Redesigning a nanobody against an acyl carrier protein

The target was an acyl carrier protein from Actinomycetes, possibly a single domain of it: MSDVLTRLAQIISEVVGPDFLLDVEITRETTFSDDLGLESIEFVALADKLRAHYDVDLVGFLADMDIDEIMAMSVGRLADHIEMAAARG

The starting nanobody, numbered sequentially along its chain, was: QVQLVETGGGLVQPGGSLKLSCAASGSSVDYYIMGWYRQAPGKQRELVATMKLSGSTKSEDSVKGRFTISRDNAKNTVYLQMNSLKPEDTAVYYCNALDILGGLRQYWGQGTQVTVSS

Co-folded model of the target and the binder:
């Protein structure tokens, strides 16, 4: 895993808790919609952590995507976005 | 939670037009990314048009120039204007609301049948 991917997986693990991860492995291909299925409070917690750690606006990022892209989005796709945002700023 | 009810489907001749309505209740349509999907028998459900939170819209290539999604916030309703209909547009059309803040939860209507035939 890249450094960002590894950190993102750790952040997701903190949000969902260890009991959830008994059933789900977080890889580049893990999808937010089908595999993670975050509850509202978990999604807000993730968004807060991404802003704190990377100055990334997760809600803004998703709001600019088409529905198909959002529903297919993987952890790897988000990690790539974080890397691109860091390179620009 | 939002509930969605589609209306406006029916039988229409090739070249004709229909306007589908998606009436929402329980929440405002402008809290969601709204979309129209269709599913023909034996085929996968496919996206045909979408509206972002900003209100900007996109129609997919298969229907580009013919189908337009729009919104009336006062009526809490989303529309699909379908022009120049072809037999391959025959499908059940579904309204969808995607809740970004709700963990990417989708809400679906029951669907409305559109049949394009001579």

All structures and binding effects described here were computed, so they are plausible estimates and not measurements.

Round 1. With K58M and L104E, the nanobody was predicted to bind worse, and the starting design remained the parent. K58 in CDR2 had formed a salt bridge with target D66, while L104 in CDR3 had rested against target F43 and I70. The variant could not be placed reliably. Losing the charge pair or putting a carboxylate beside hydrophobic residues could each have been responsible.

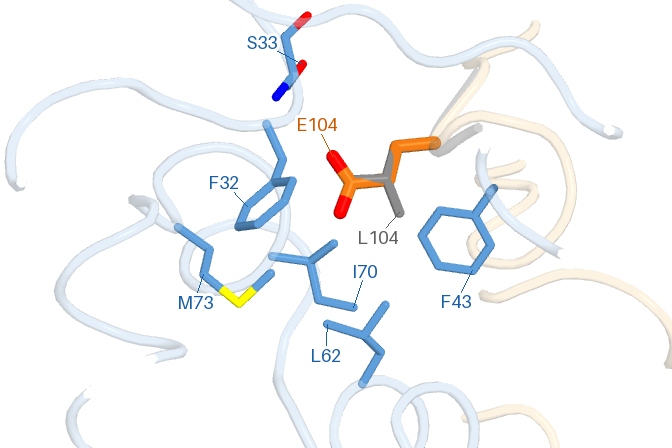
L104E overlaid on the parent's pose near target F43 and I70, with the old side chain gray, the new one orange and target residues blue. Dashes in these pictures mark polar contacts in a single prediction; the description keeps to bonds found in a majority of the models.

Round 2. L101Y raised computed binding and was carried forward. Like the leucine, this CDR3 tyrosine lay against target V59. The backbone of binder G102 gained a hydrogen bond to target S40, while binder I100 lost contact with target F43. The larger ring may have settled the loop into a more favorable position.

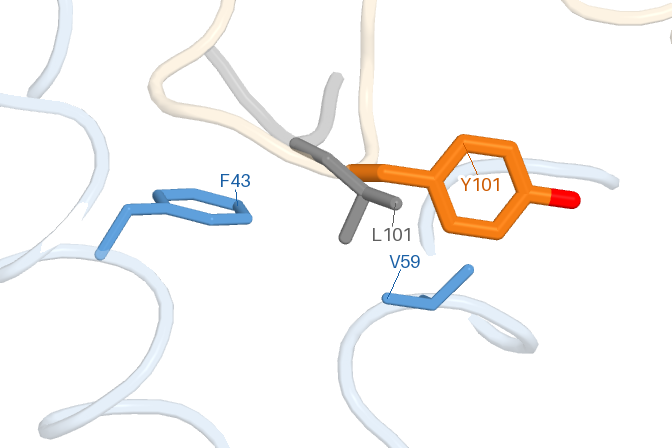
L101Y beside target F43 and V59.

Round 3. Combining I33V with the reversal Y101L sent computed binding far down, and the parent was kept. I33 in CDR1 had touched target I67, and Y101 had covered target V59. No dependable binding mode emerged. Both side chains shrank, perhaps leaving too little hydrophobic contact, but their effects could not be separated.

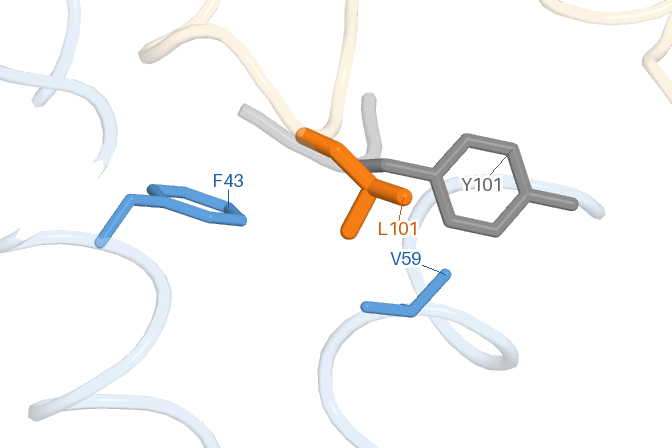
Y101L beside target F43 and V59.

Round 4. The Q106M variant was predicted to bind worse and was dropped. Glutamine and methionine both met target M71 from this CDR3 position, so the more hydrophobic side chain found no new partner. Framework E60 of the binder also came near target D68, a pairing of negative charges that may have contributed.

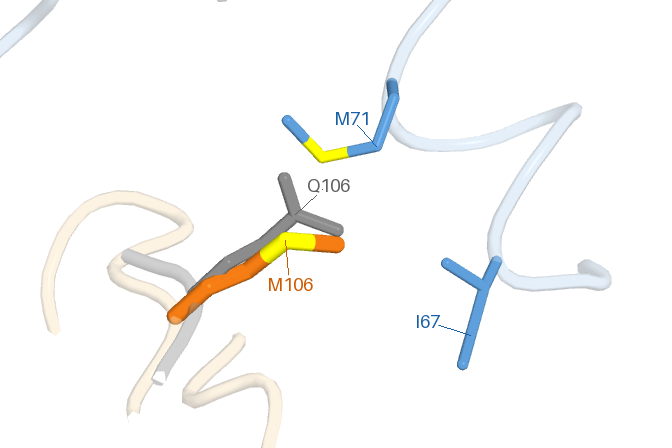
Q106M with target I67 and M71.

Round 5. I33V and K52M together improved predicted binding, giving a new parent. V33 still touched target I67. In CDR2, M52 gave up the lysine's hydrogen bond to the backbone of target D64 but lay against both D64 and M65. In the binder's framework, Y37 gained contact with target I67 and a hydrogen bond to D68, and L47 reached target D66, although binder I100 left target A63. The pair seemingly let the framework sit more snugly.

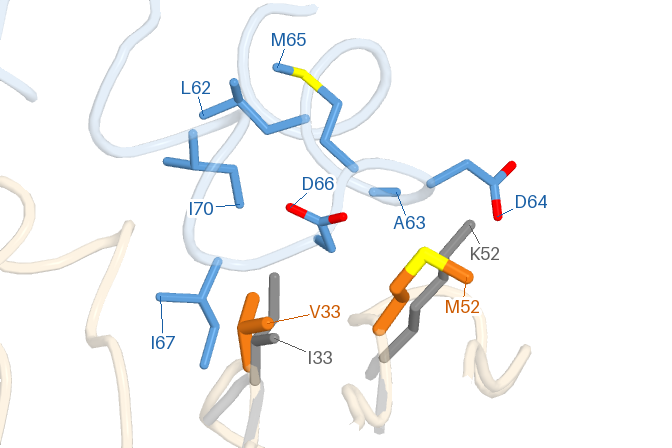
K52M and I33V with target D64, M65 and I67.

Round 6. Computed binding fell sharply with S54R and L104N, and neither was kept. S54 in CDR2 had hydrogen-bonded to target A63 and D64, while L104 had nestled against target F32, S33 and F43. The changes altered a compact polar contact and a largely hydrophobic one at once. With the variant's placement uncertain, neither could be singled out.

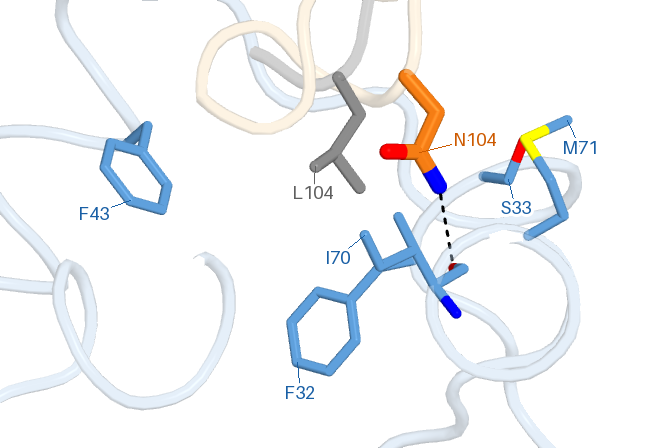
L104N near target F32, S33 and F43.

Round 7. T50H alone was predicted to make binding far worse and was discarded. T50 in CDR2 had sat against target D66, and the variant gave no trustworthy complex. A histidine ring was probably too bulky for the space that threonine occupied.

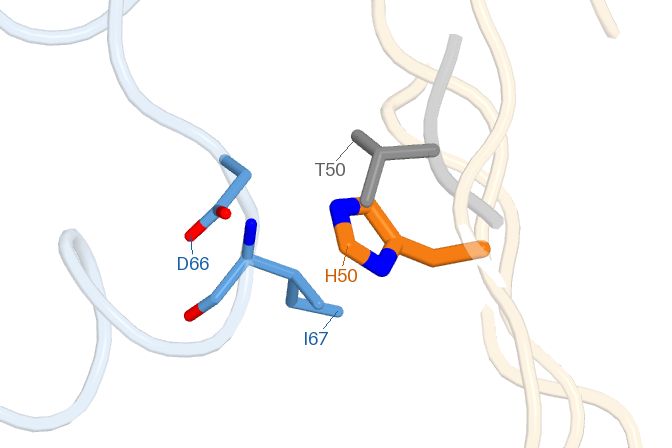
T50H beside target D66 and I67.

Round 8. Pairing L104N with R105V lowered computed binding greatly, so the parent stood. L104 had contacted target F32, S33 and F43, whereas its CDR3 neighbor R105 had no consistent partner. The variant found no clear orientation. Losing the leucine's contacts may have mattered, as may an indirect effect of valine on the loop's shape.

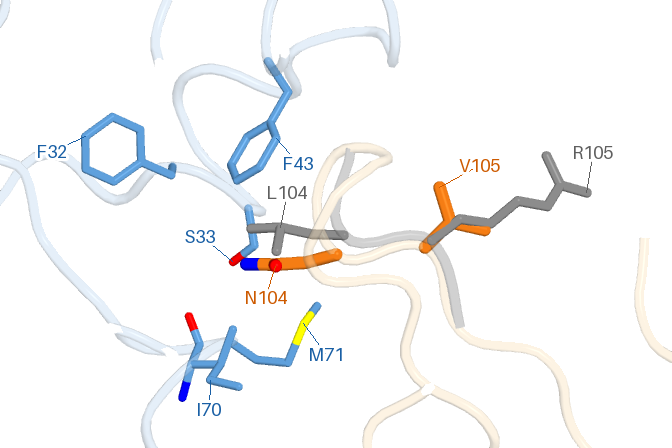
L104N and R105V overlaid on the parent's pose near target F32, S33 and F43.

Round 9. With S56G and L104N, the design was predicted to bind better and became the parent. N104 traded the leucine's aromatic neighbors for a hydrogen bond to target S33 and contact with M71. S56 in CDR2 had only grazed target D64, and glycine made no lasting contact. Binder Y101 gained a backbone hydrogen bond with target S40, while binder L47 and K58 settled against target I67 and D66, respectively. Since L104N had fared badly in other pairs, its value apparently depended on the accompanying change.

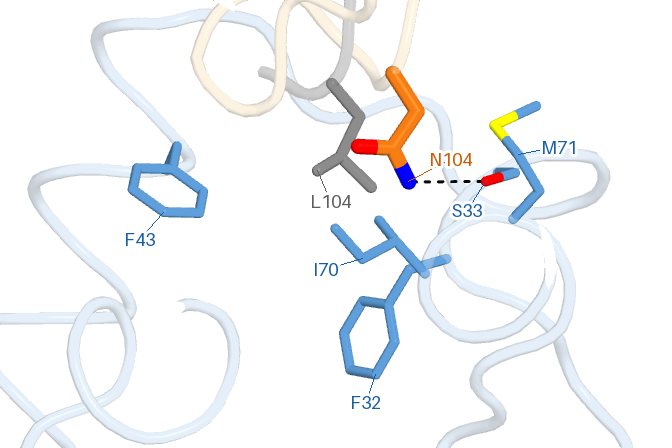
L104N with target S33, F43 and M71.

Round 10. L53F and K58R caused a large drop in computed binding and were set aside. L53 in CDR2 had leaned on target A63 and shared a backbone hydrogen bond with it. K58 had formed salt bridges with target D66 and E69. The new complex was too uncertain to read, but arginine preserved the charge, so size or shape at either site was the likelier problem.

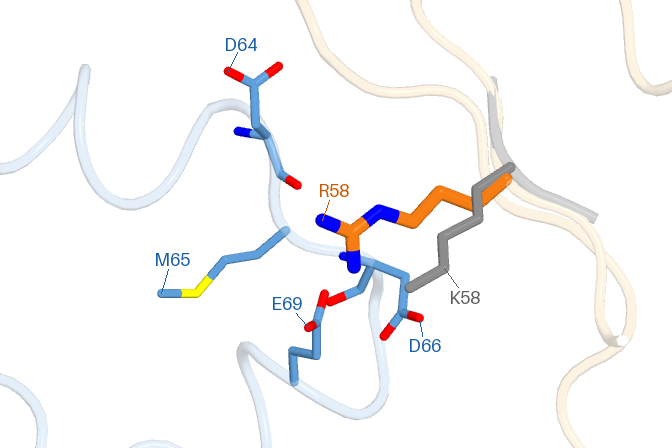
K58R overlaid on the parent's pose near target D66 and E69.

Round 11. The L98I variant was predicted to bind far worse and was not kept. L98 in CDR3 had spanned target I67, I70 and M71, but isoleucine missed I70. Binder Y37 lost its hydrogen bond to target D68, binder L47 left target D66 and D68, and binder E60 approached the like-charged D68. Branching closer to the backbone probably spoiled the fit at this hydrophobic patch and shifted the framework.

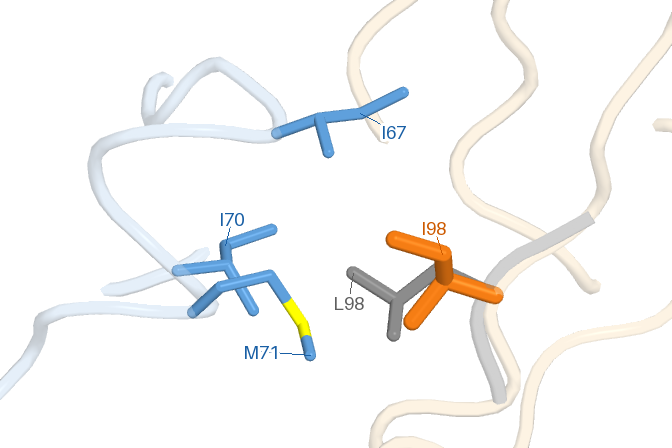
L98I with target I67, I70 and M71.

Round 12. G102Y left computed binding about the same, and the parent was retained. Glycine in CDR3 had just brushed target L38, whereas tyrosine lay against E39. That gain may have been offset by the loss of hydrogen bonds from binder Y37 to target D68 and from binder Y101 to target S40, along with looser contact between binder N104 and target S33.

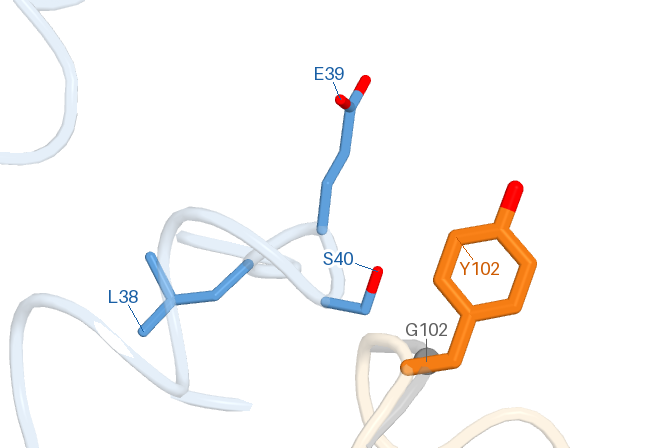
G102Y beside target L38, E39 and S40.

Round 13. Predicted binding dropped steeply with T50L and L98V, and both were discarded. T50 had adjoined target D66, and L98 had covered target I67, I70 and M71. No reliable complex was obtained, but crowding at position 50 and a shorter reach at 98 would both fit the earlier single changes.

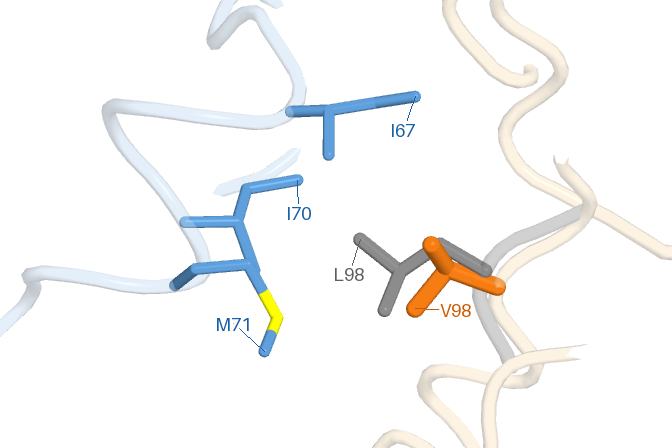
L98V overlaid on the parent's pose near target I67, I70 and M71.

Round 14. A variant carrying L53F and G102D was predicted to bind much worse, leaving the parent in place. L53 had held target A63, and G102 had lightly touched target L38. The variant's position was unresolved. Phenylalanine may have fitted poorly, as was possible in round 10, or aspartate may have been repelled by nearby target E39.

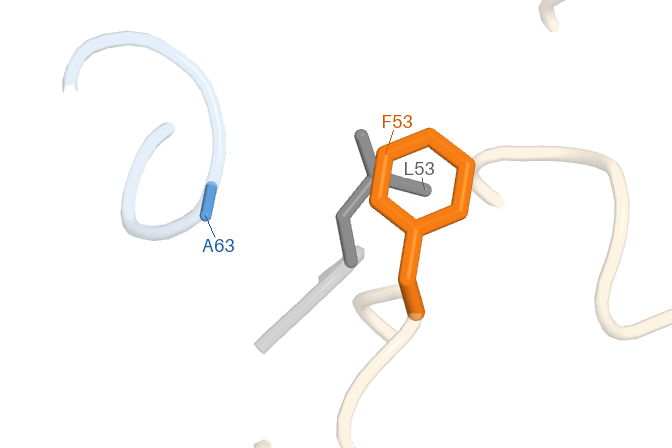
L53F overlaid on the parent's pose beside target A63.

Round 15. S54R on its own raised computed binding and was carried forward. Arginine kept the backbone-to-backbone hydrogen bond with target A63, replaced serine's hydrogen bond to D64 with a salt bridge, and reached the backbone of target G60. Binder M52 also gained contact with target D66. These gains apparently outweighed costs that included a lost hydrogen bond from binder Y37 to target D68 and the approach of binder E60 to that aspartate. This design differed from the round 6 variant only by S56G, so the glycine mattered here, although direct contacts did not explain why.

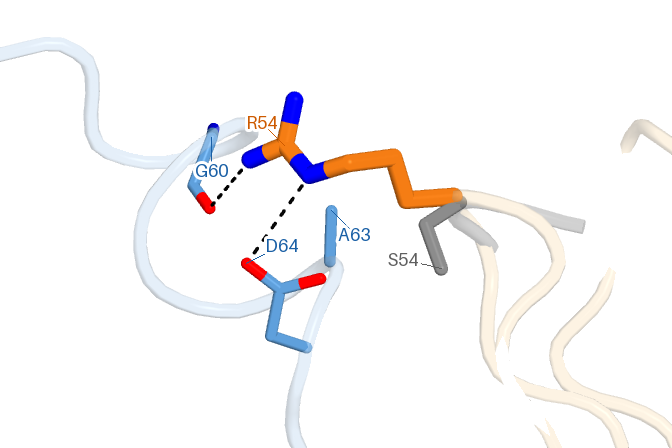
S54R with target G60, A63 and D64.

Round 16. T50R with N96Y made predicted binding far worse, and the parent stayed. T50 had rested on target D66, while N96 in CDR3 had skimmed target I67. The variant had no well-defined placement. Although arginine could in principle pair with D66, there may have been too little room for one or both larger side chains.

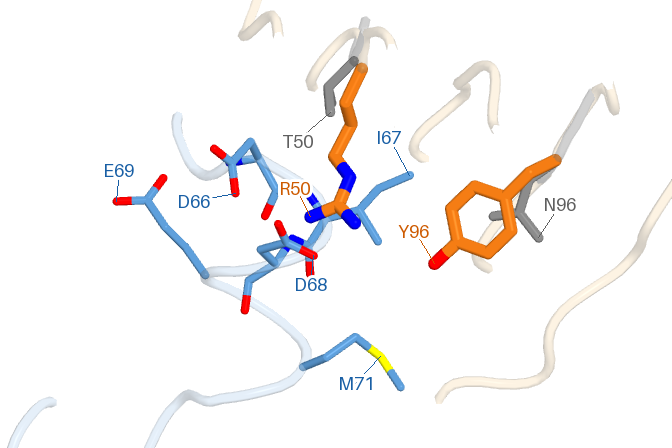
T50R and N96Y overlaid on the parent's pose near target D66 and I67.

Round 17. Computed binding went far down with M52F and Y101F, so neither was adopted. M52 had stretched along target D64, M65 and D66. Y101 had lain against target F43 and V59, with its backbone bonded to S40. No convincing complex emerged. A rigid ring may have been unable to follow methionine's path, though losing the tyrosine hydroxyl could also have counted.

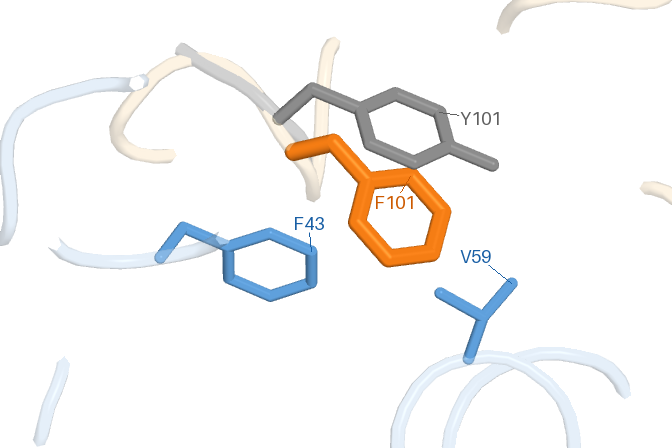
Y101F overlaid on the parent's pose near target F43 and V59.

Round 18. After G35F and Y101W, the nanobody was predicted to bind far worse, and the parent was kept. G35 in CDR1 had made only marginal contact with target I67, and Y101 had fitted against target F43 and V59. The new contacts could not be established, but added bulk at either site could have forced the surfaces apart.

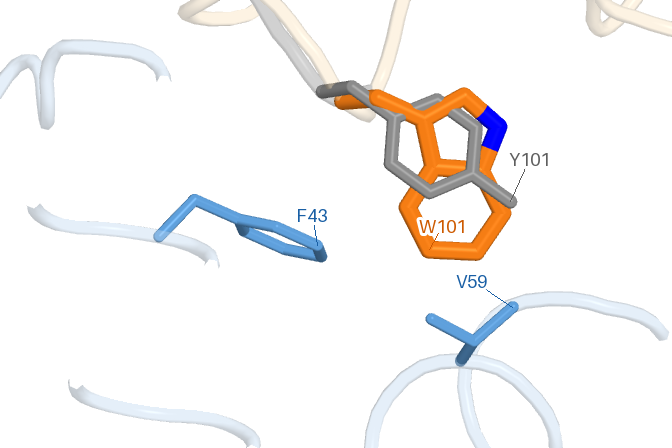
Y101W overlaid on the parent's pose near target F43 and V59.

The best design came from round 15 and was predicted to bind far better than the start, in a confidently modelled complex. It carried I33V, K52M, S54R, S56G, L101Y and L104N.

Its sequence was: QVQLVETGGGLVQPGGSLKLSCAASGSSVDYYVMGWYRQAPGKQRELVATMMLRGGTKSEDSVKGRFTISRDNAKNTVYLQMNSLKPEDTAVYYCNALDIYGGNRQYWGQGTQVTVSS

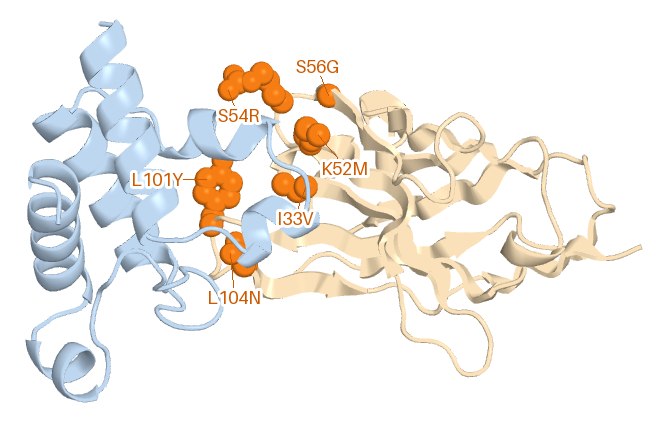
The final complex, with the target pale blue, the binder pale orange and side chains that differ from the start as orange spheres.

Overall, the predictions favored a binder that covered target I67, I70 and M71 with closely fitting hydrophobic side chains, notably leucine at 98, supported by V33, Y37, L47 and I100. They favored tyrosine at 101 against target F43 and V59. Along target A63 to D66, they favored small T50, flexible M52 and aliphatic L53, with positive R54 and K58 pairing with target D64 and D66. Polar N104 suited target S33, but appeared in improved designs only alongside glycine at 56.

The predictions argued against larger residues at binder position 50, beta-branched ones at 98 and methionine at 106. New or altered aromatic rings at 35, 52, 53 and 96, and replacements for Y101, also fared badly, though only paired changes tested them. Binder E60 remained close to target D66 and D68, a possible source of repulsion that no round tested directly.